Biochemist: The target is a sulfurtransferase from Geomonas: MEPKELLERMKRNKGPVIVDVRTGLEFRRGHICGAHHAPTWKIFLGLAKLPADRGTELVVTCEHGPRAQITQKILHSRGYHNVTLLSGHMAGWRRSGMPVVK

The starting antibody Fv, numbered sequentially along each chain, is: VH: EVQLVESGGGLVKPGGSLKLSCAASGFTFSKSAMSWVRQSPEKRLEWVATIIQAIGEIYYPDSVKGRFTISRDNAKNTLYLQMSSLRSDDTAIYYCTRIKRGAAGASYWGQGTILTVSS VL: DIVVTQSPKFMSTSAGDRVSITCKARQDIDDLLNWYQQKPGQSPKLLIYRASNRHTGVPDRFTGSGSGTDFTLTISSVQSEDVADYFCQQVLDPETTFGAGTKLELK

This is the structural model for those sequences.
Amino acid sequence: MEPKELLERMKRNKGPVIVDVRTGLEFRRGHICGAHHAPTWKIFLGLAKLPADRGTELVVTCEHGPRAQITQKILHSRGYHNVTLLSGHMAGWRRSGMPVVK
Amino acid sequence: EVQLVESGGGLVKPGGSLKLSCAASGFTFSKSAMSWVRQSPEKRLEWVATIIQAIGEIYYPDSVKGRFTISRDNAKNTLYLQMSSLRSDDTAIYYCTRIKRGAAGASYWGQGTILTVSS
Amino acid sequence: DIVVTQSPKFMSTSAGDRVSITCKARQDIDDLLNWYQQKPGQSPKLLIYRASNRHTGVPDRFTGSGSGTDFTLTISSVQSEDVADYFCQQVLDPETTFGAGTKLELK
Repeated sequence: MEPKELLERMKRNKGPVIVDVRTGLEFRRGHICGAHHAPTWKIFLGLAKLPADRGTELVVTCEHGPRAQITQKILHSRGYHNVTLLSGHMAGWRRSGMPVVK
Repeated sequence: EVQLVESGGGLVKPGGSLKLSCAASGFTFSKSAMSWVRQSPEKRLEWVATIIQAIGEIYYPDSVKGRFTISRDNAKNTLYLQMSSLRSDDTAIYYCTRIKRGAAGASYWGQGTILTVSS
Repeated sequence: DIVVTQSPKFMSTSAGDRVSITCKARQDIDDLLNWYQQKPGQSPKLLIYRASNRHTGVPDRFTGSGSGTDFTLTISSVQSEDVADYFCQQVLDPETTFGAGTKLELK
């Protein structure tokens, strides 16, 4: 999902659930408004609070891609079939001048 | 049936080294998060290492960081704990554990192997 | 490290009594607290996970409750086989910690 598409959908209250799999420190330094913080290890161990509806649209982001790719595979194996990645992740989000909150 | 069988404990002098093994069976070892937990003579439980190979993560508490190394051999279904620079306060029963999804807690424990560090 | 403080250290009770063991975390850990039972001469066994979920095979008399910082394990009617040490464990971080334990005895 492209950053501009995500931002536009969020402004219309039609956005997906945004899942940020970065560390707590990375998240506190700046994240997408409304993003759900769920580090990859919490998702792997089943400790993350994810939607009960496995059809919920999820957009997964990390800083550069690798953690998000692993997480997408984990979520797919657990019945979350509507999972996409944020193109360019948080590095791309900032590079595109998109807004962040703390 | 899940089985975890620890071995390699013994008597070691301070400053010494020892490697513990844990033979695992009855589950997909390569996909499981595994840990070591020790219990002191005073019965206090202390977590000492976790390996989550599927996401490439290994964790240690400060009390053992730099002295202990957790590793695994998926071909042999075996978990290891290499311990060095041993101290008297490392004396404990060492348990191999399998981490439960949904809990991050140890749902299966071996019988334990005893390490005694004494002069 | 997230410290969890367990109380009481010792509990002496009669069969059939209701007992409660508490675990307090120094910070909000949501529901990420587990309870273990260790009978004499045995390895610990998972009893309750995520504050209130009974592990497979755990009798209904064991109930976990709480969230945030304050957690309770309750045994509604103590049986002789419940003589054990009980430990809580926080799992908010991968660097997990245990409480100091509670020894339950029968009079």

Structural biologist: Every structure and outcome here comes from prediction, with no affinity actually measured.

Biochemist: What happens with HC I99F + HC R101K + LC P94D?

Structural biologist: In heavy-chain CDR3, Ile99 and Arg101 rest against target Leu45, with Arg101 also against the like-charged target Arg78. Light-chain Pro94 lies on target Trp41. Predicted affinity falls. HC Phe99 has no stable contact, HC Lys101 remains near the positive charge, and LC Asp94 only grazes the target. Lost hydrophobic packing probably outweighs new contacts from HC Tyr59 and LC Leu92, though no single mutation can be blamed.

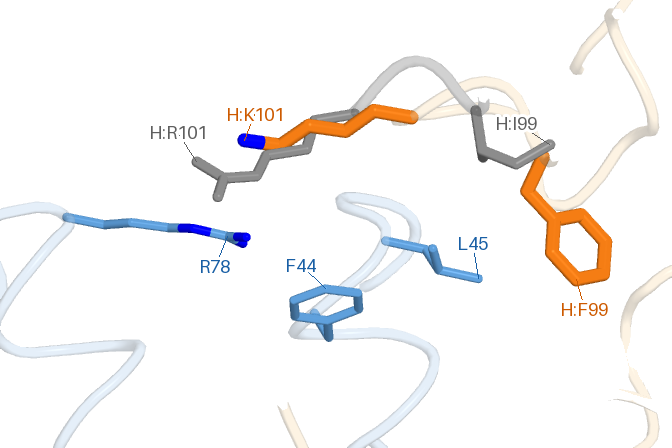
HC R101K and HC I99F near target Phe44, Leu45 and Arg78, with old side chains gray, new ones orange and target residues blue. Each close-up shows one of several predicted models, with close polar atoms joined by dashes; the text counts only contacts that most of the models share.

Biochemist: How about HC A54I + HC Y59I + HC R101D?

Structural biologist: In CDR2, HC Ala54 sits against target Phe44 and HC Tyr59 brushes target Trp41, while HC Arg101 meets target Leu45 and Arg78. The calculation strongly disfavors this variant. It yields no reliable binding mode, so I cannot say whether an aspartate alone would pair with target Arg78.

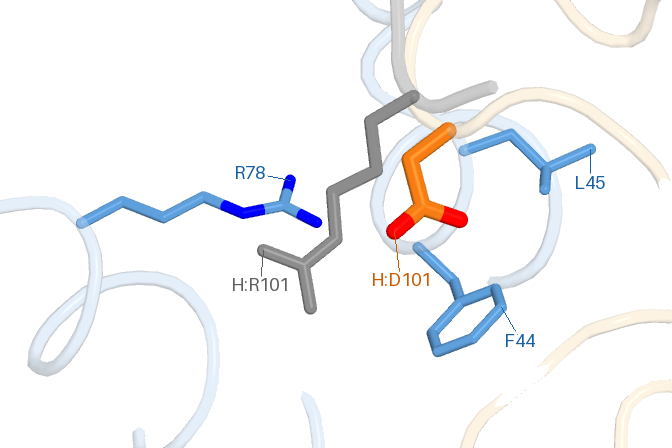
HC R101D with target Phe44, Leu45 and Arg78.

Biochemist: What does LC L92E do?

Structural biologist: This CDR3 leucine makes only glancing contact with target Trp41 and Lys42. Predicted affinity rises sharply, and the variant becomes the current lead. LC Glu92 forms a salt bridge and a backbone hydrogen bond with target Lys42, which presumably prefers a polar partner to a hydrocarbon.

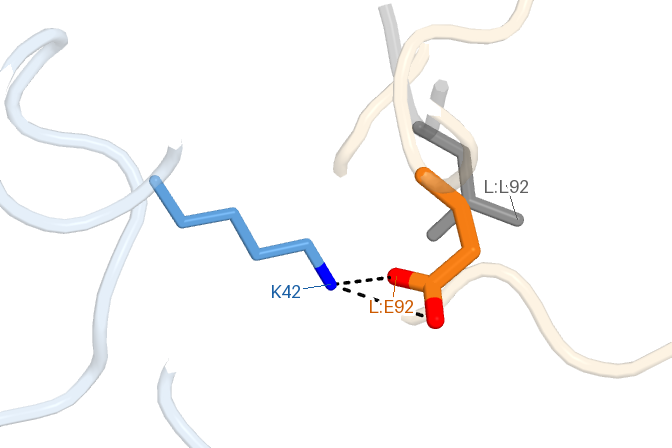
LC L92E beside target Lys42.

Biochemist: And adding HC A104L + LC D93F + LC P94F?

Structural biologist: HC Ala104 contacts target Leu47. In LC CDR3, Asp93 skims target Trp41 and Pro94 rests on it. The combination is predicted to be strongly deleterious. No trustworthy pose emerges; three bulkier side chains may crowd the interface, but that is a guess.

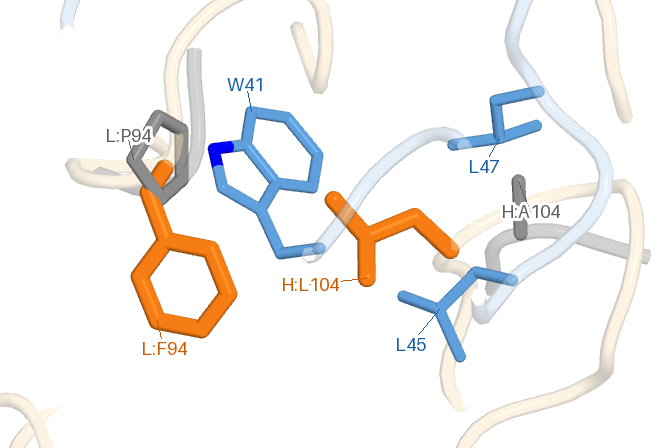
HC A104L and LC P94F with target Trp41, Leu45 and Leu47.

Biochemist: What about HC Y59P?

Structural biologist: The tyrosine hardly reaches target Trp41. Predicted affinity drops steeply. HC Pro59 makes no lasting contact, and HC Ile55 loses target Ile70. Proline restricts the backbone and lacks an amide hydrogen, so it may distort the strand supporting CDR2.

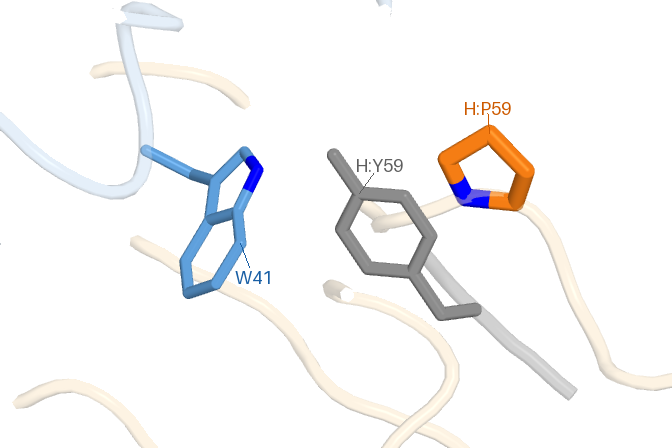
HC Y59P near target Trp41.

Biochemist: How does LC E92N compare with the current lead?

Structural biologist: The glutamate holds target Lys42 through its salt bridge and backbone hydrogen bond. The swap is predicted to be neutral, so the glutamate stays. LC Asn92 still hydrogen-bonds to that lysine, suggesting that a polar partner is enough, even without charge.

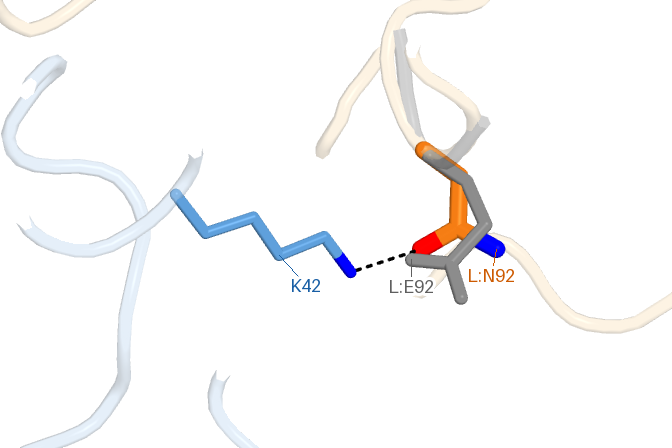
LC E92N beside target Lys42.

Biochemist: What comes of HC A104G?

Structural biologist: This CDR3 alanine leans on Leu47, in a target loop. The calculation favors glycine, which joins LC Glu92 in the current lead. HC Gly104 scarcely touches that leucine, so contacts don't explain the gain. Extra room or backbone freedom may help CDR3 settle.

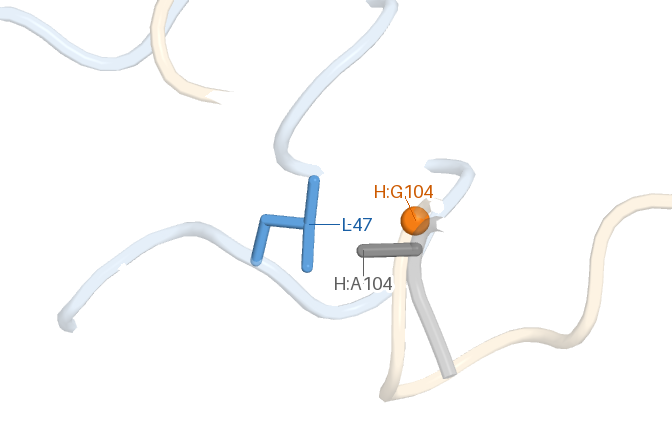
HC A104G next to target Leu47.

Biochemist: And LC D30S?

Structural biologist: This CDR1 aspartate forms a salt bridge with target Lys49. Predicted affinity holds steady, and the aspartate is kept. LC Ser30 only brushes the lysine, so the bridge seems to add little, as is common for charge pairs exposed to water.

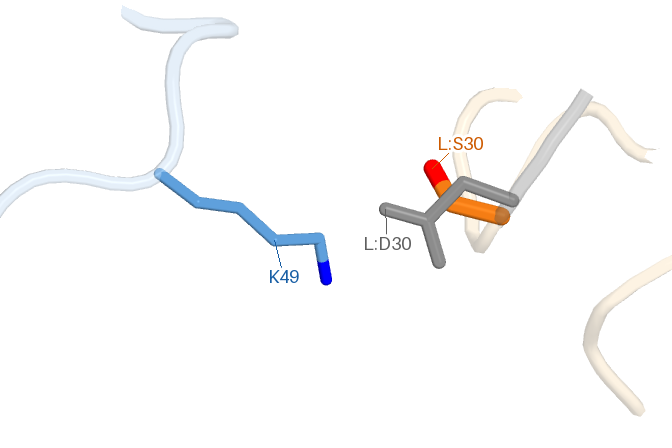
LC D30S near target Lys49.

Biochemist: What is the effect of HC I55R?

Structural biologist: This CDR2 isoleucine nestles among target Thr40, Trp41, Phe44 and Ile70, all in helices. Arginine is disfavored by the calculation. It finds no steady partner, and HC Ala54 and Ile99 lose their packing, although HC Ile52 and Glu57 gain contacts. A charged group probably suits this largely nonpolar patch poorly.

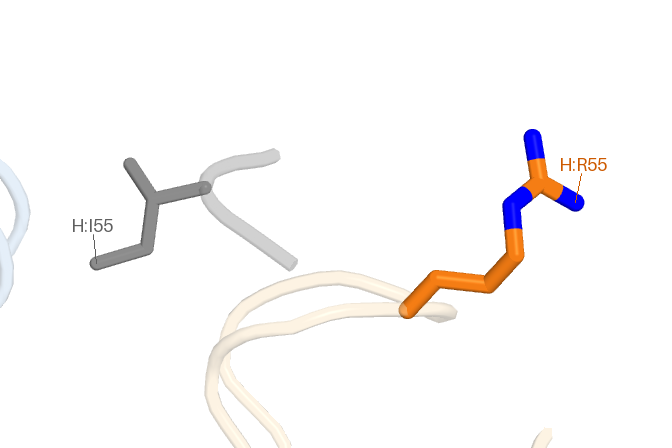
HC I55R, with the old binder overlaid on the new pose and no target residue close enough to draw.

Biochemist: And HC I55W, at the same position?

Structural biologist: Against the isoleucine on that same patch, predicted affinity falls. HC Trp55 keeps target Thr40, Phe44 and Ile70 and reaches target Arg67 and Ile74, but gives up target Trp41. Taken with the arginine result, this suggests the site wants a compact hydrophobic shape; wider reach does not ensure a better fit.

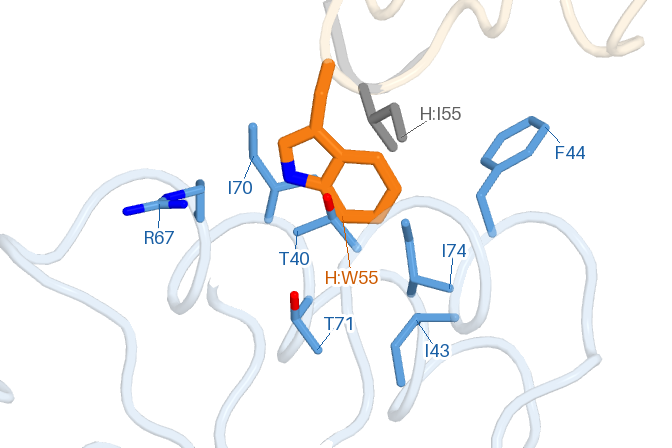
HC I55W among target Thr40, Phe44, Arg67, Ile70 and Ile74.

Biochemist: How does HC R101I fare?

Structural biologist: The arginine lies against target Leu45 and Arg78, putting two positive charges close together. Predicted affinity is essentially unchanged, and the current lead stands. HC Ile101 packs against target Phe44 and Leu45, while LC Arg50 and Val91 pick up target Leu47. Any repulsion was apparently mild, or offset by the arginine's packing.

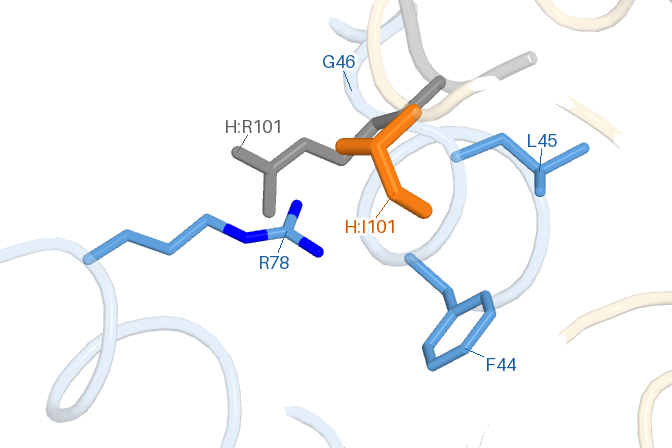
HC R101I with target Phe44, Leu45, Gly46 and Arg78.

Biochemist: What about LC H55Y?

Structural biologist: This CDR2 histidine has no consistent contact with the target. The mutation is predicted to be neutral and is not adopted. The tyrosine makes no stable contact either, which likely explains the indifference.

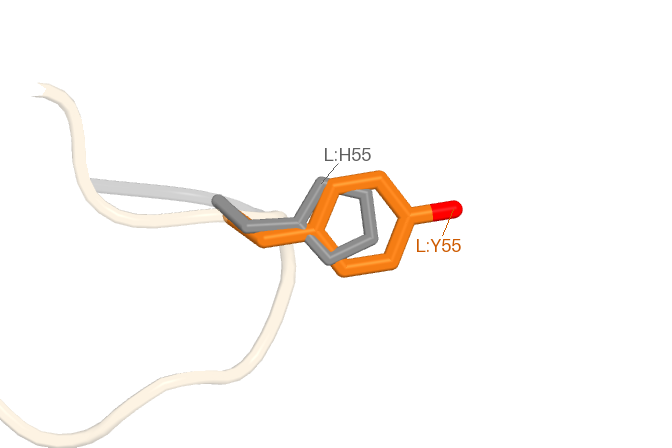
LC H55Y, with no target residue near enough to show.

Biochemist: What does LC L32D bring?

Structural biologist: This CDR1 leucine packs against target Leu47. A large fall in predicted affinity follows. LC Asp32 forms a salt bridge with target Lys42 and LC Asp31 forms one with target Lys49, while LC Arg50 moves onto target Leu47, near the like-charged Lys49. The new bridges apparently cannot repay the lost leucine pairing and the cost of stripping water from a carboxylate.

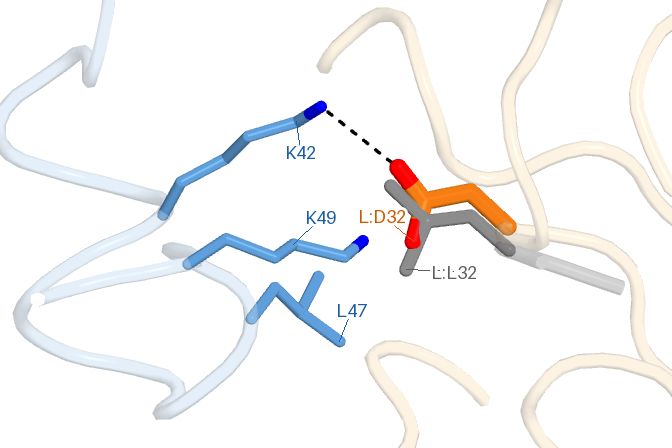
LC L32D with target Lys42, Leu47 and Lys49.

Biochemist: And LC E92Q?

Structural biologist: The glutamate is salt-bridged to target Lys42. The calculation has no clear preference, so glutamate remains. LC Gln92 hydrogen-bonds to the lysine, and LC Arg50 gains contact with target Leu47. As with asparagine, an uncharged amide appears sufficient.

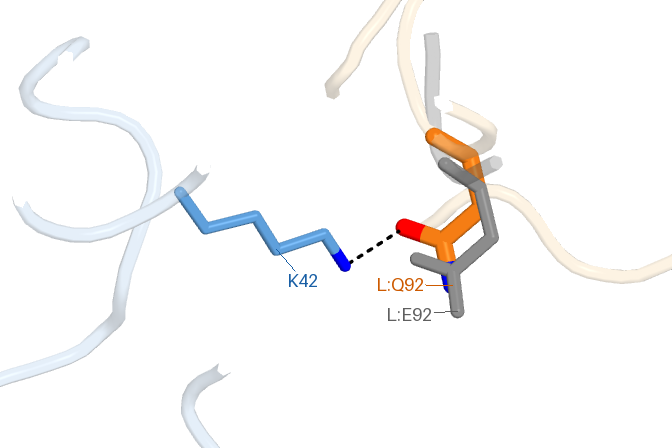
LC E92Q beside target Lys42.

Biochemist: What happens with HC R101I + LC H55Y + LC P94I?

Structural biologist: HC Arg101 contacts target Leu45 and Arg78, LC His55 has no steady partner, and LC Pro94 sits on target Trp41. Together the mutations are predicted to be beneficial, and all three enter the current lead. HC Ile101 meets target Phe44, LC Ile94 keeps the tryptophan contact, and LC Val91 gains target Leu47; LC Tyr55 still has no partner. The first two mutations were neutral separately, which points toward LC Ile94, but it is untested alone and the gain may need the combination.

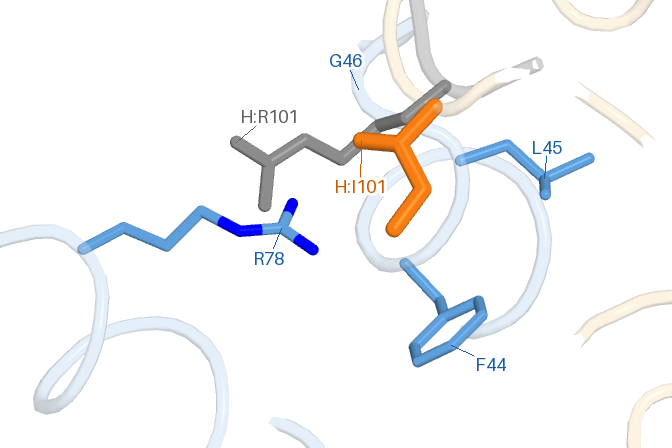
HC R101I near target Phe44, Leu45, Gly46 and Arg78.

Biochemist: How about HC G102I + HC G104S + LC D30E?

Structural biologist: HC Gly102 makes a backbone-to-backbone hydrogen bond with target Leu45, HC Gly104 skims target Leu45 and Leu47, and LC Asp30 rests against target Lys49. Predicted affinity plunges. Neither new HC residue holds a contact, and LC Glu30 only grazes the lysine. Replacing the glycines may disrupt the loop shape behind that hydrogen bond, though the three effects cannot be separated.

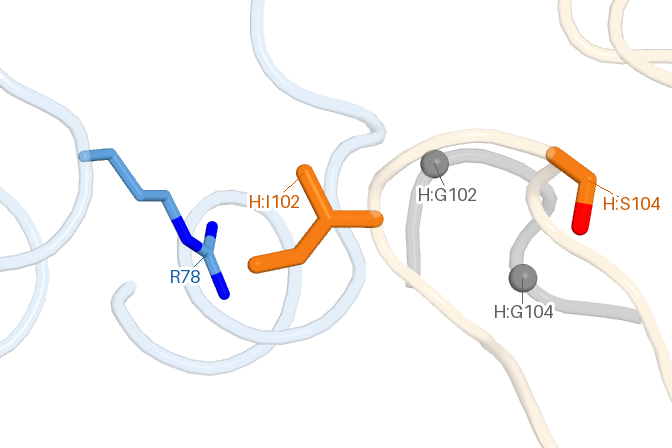
HC G102I and HC G104S with target Arg78, the old binder overlaid on the new pose.

Biochemist: Which design is best overall?

Structural biologist: The one carrying HC R101I + HC A104G + LC H55Y + LC L92E + LC P94I. Its predicted affinity is far above the starting design's, and its interface is modelled with confidence: VH: EVQLVESGGGLVKPGGSLKLSCAASGFTFSKSAMSWVRQSPEKRLEWVATIIQAIGEIYYPDSVKGRFTISRDNAKNTLYLQMSSLRSDDTAIYYCTRIKIGAGGASYWGQGTILTVSS VL: DIVVTQSPKFMSTSAGDRVSITCKARQDIDDLLNWYQQKPGQSPKLLIYRASNRYTGVPDRFTGSGSGTDFTLTISSVQSEDVADYFCQQVEDIETTFGAGTKLELK

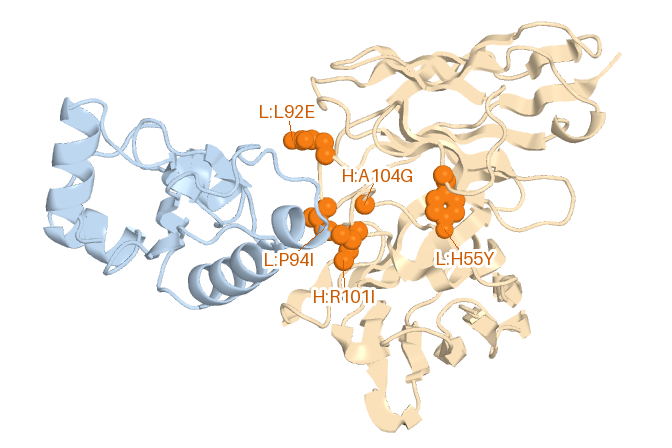
The whole final complex, with the target pale blue, the binder pale orange and side chains that differ from the start as orange spheres.

Biochemist: So what does this target want from a binder?

Structural biologist: The predictions favor compact nonpolar side chains over its hydrophobic patch. HC Ile52, Ala54, Ile55 and Ile101 surround target Phe44; HC Ile52, HC Ile55 and LC Ile94 cover target Trp41; HC Ile99 meets target Leu45; and LC Leu32 and Val91 meet target Leu47. Single mutations support HC Ile55 and LC Leu32 most directly.

They also favor a polar partner for target Lys42 at LC position 92, whether glutamate, glutamine or asparagine, while the charge at LC position 30 seems optional. In HC CDR3, glycine is preferred at 104, and Gly102 supplies the backbone hydrogen bond to target Leu45.

The calculations argue against arginine or tryptophan at HC position 55, proline at HC position 59, and enlarging several CDR3 residues at once. They also disfavor trading the hydrophobic contact at LC position 32 for a salt bridge.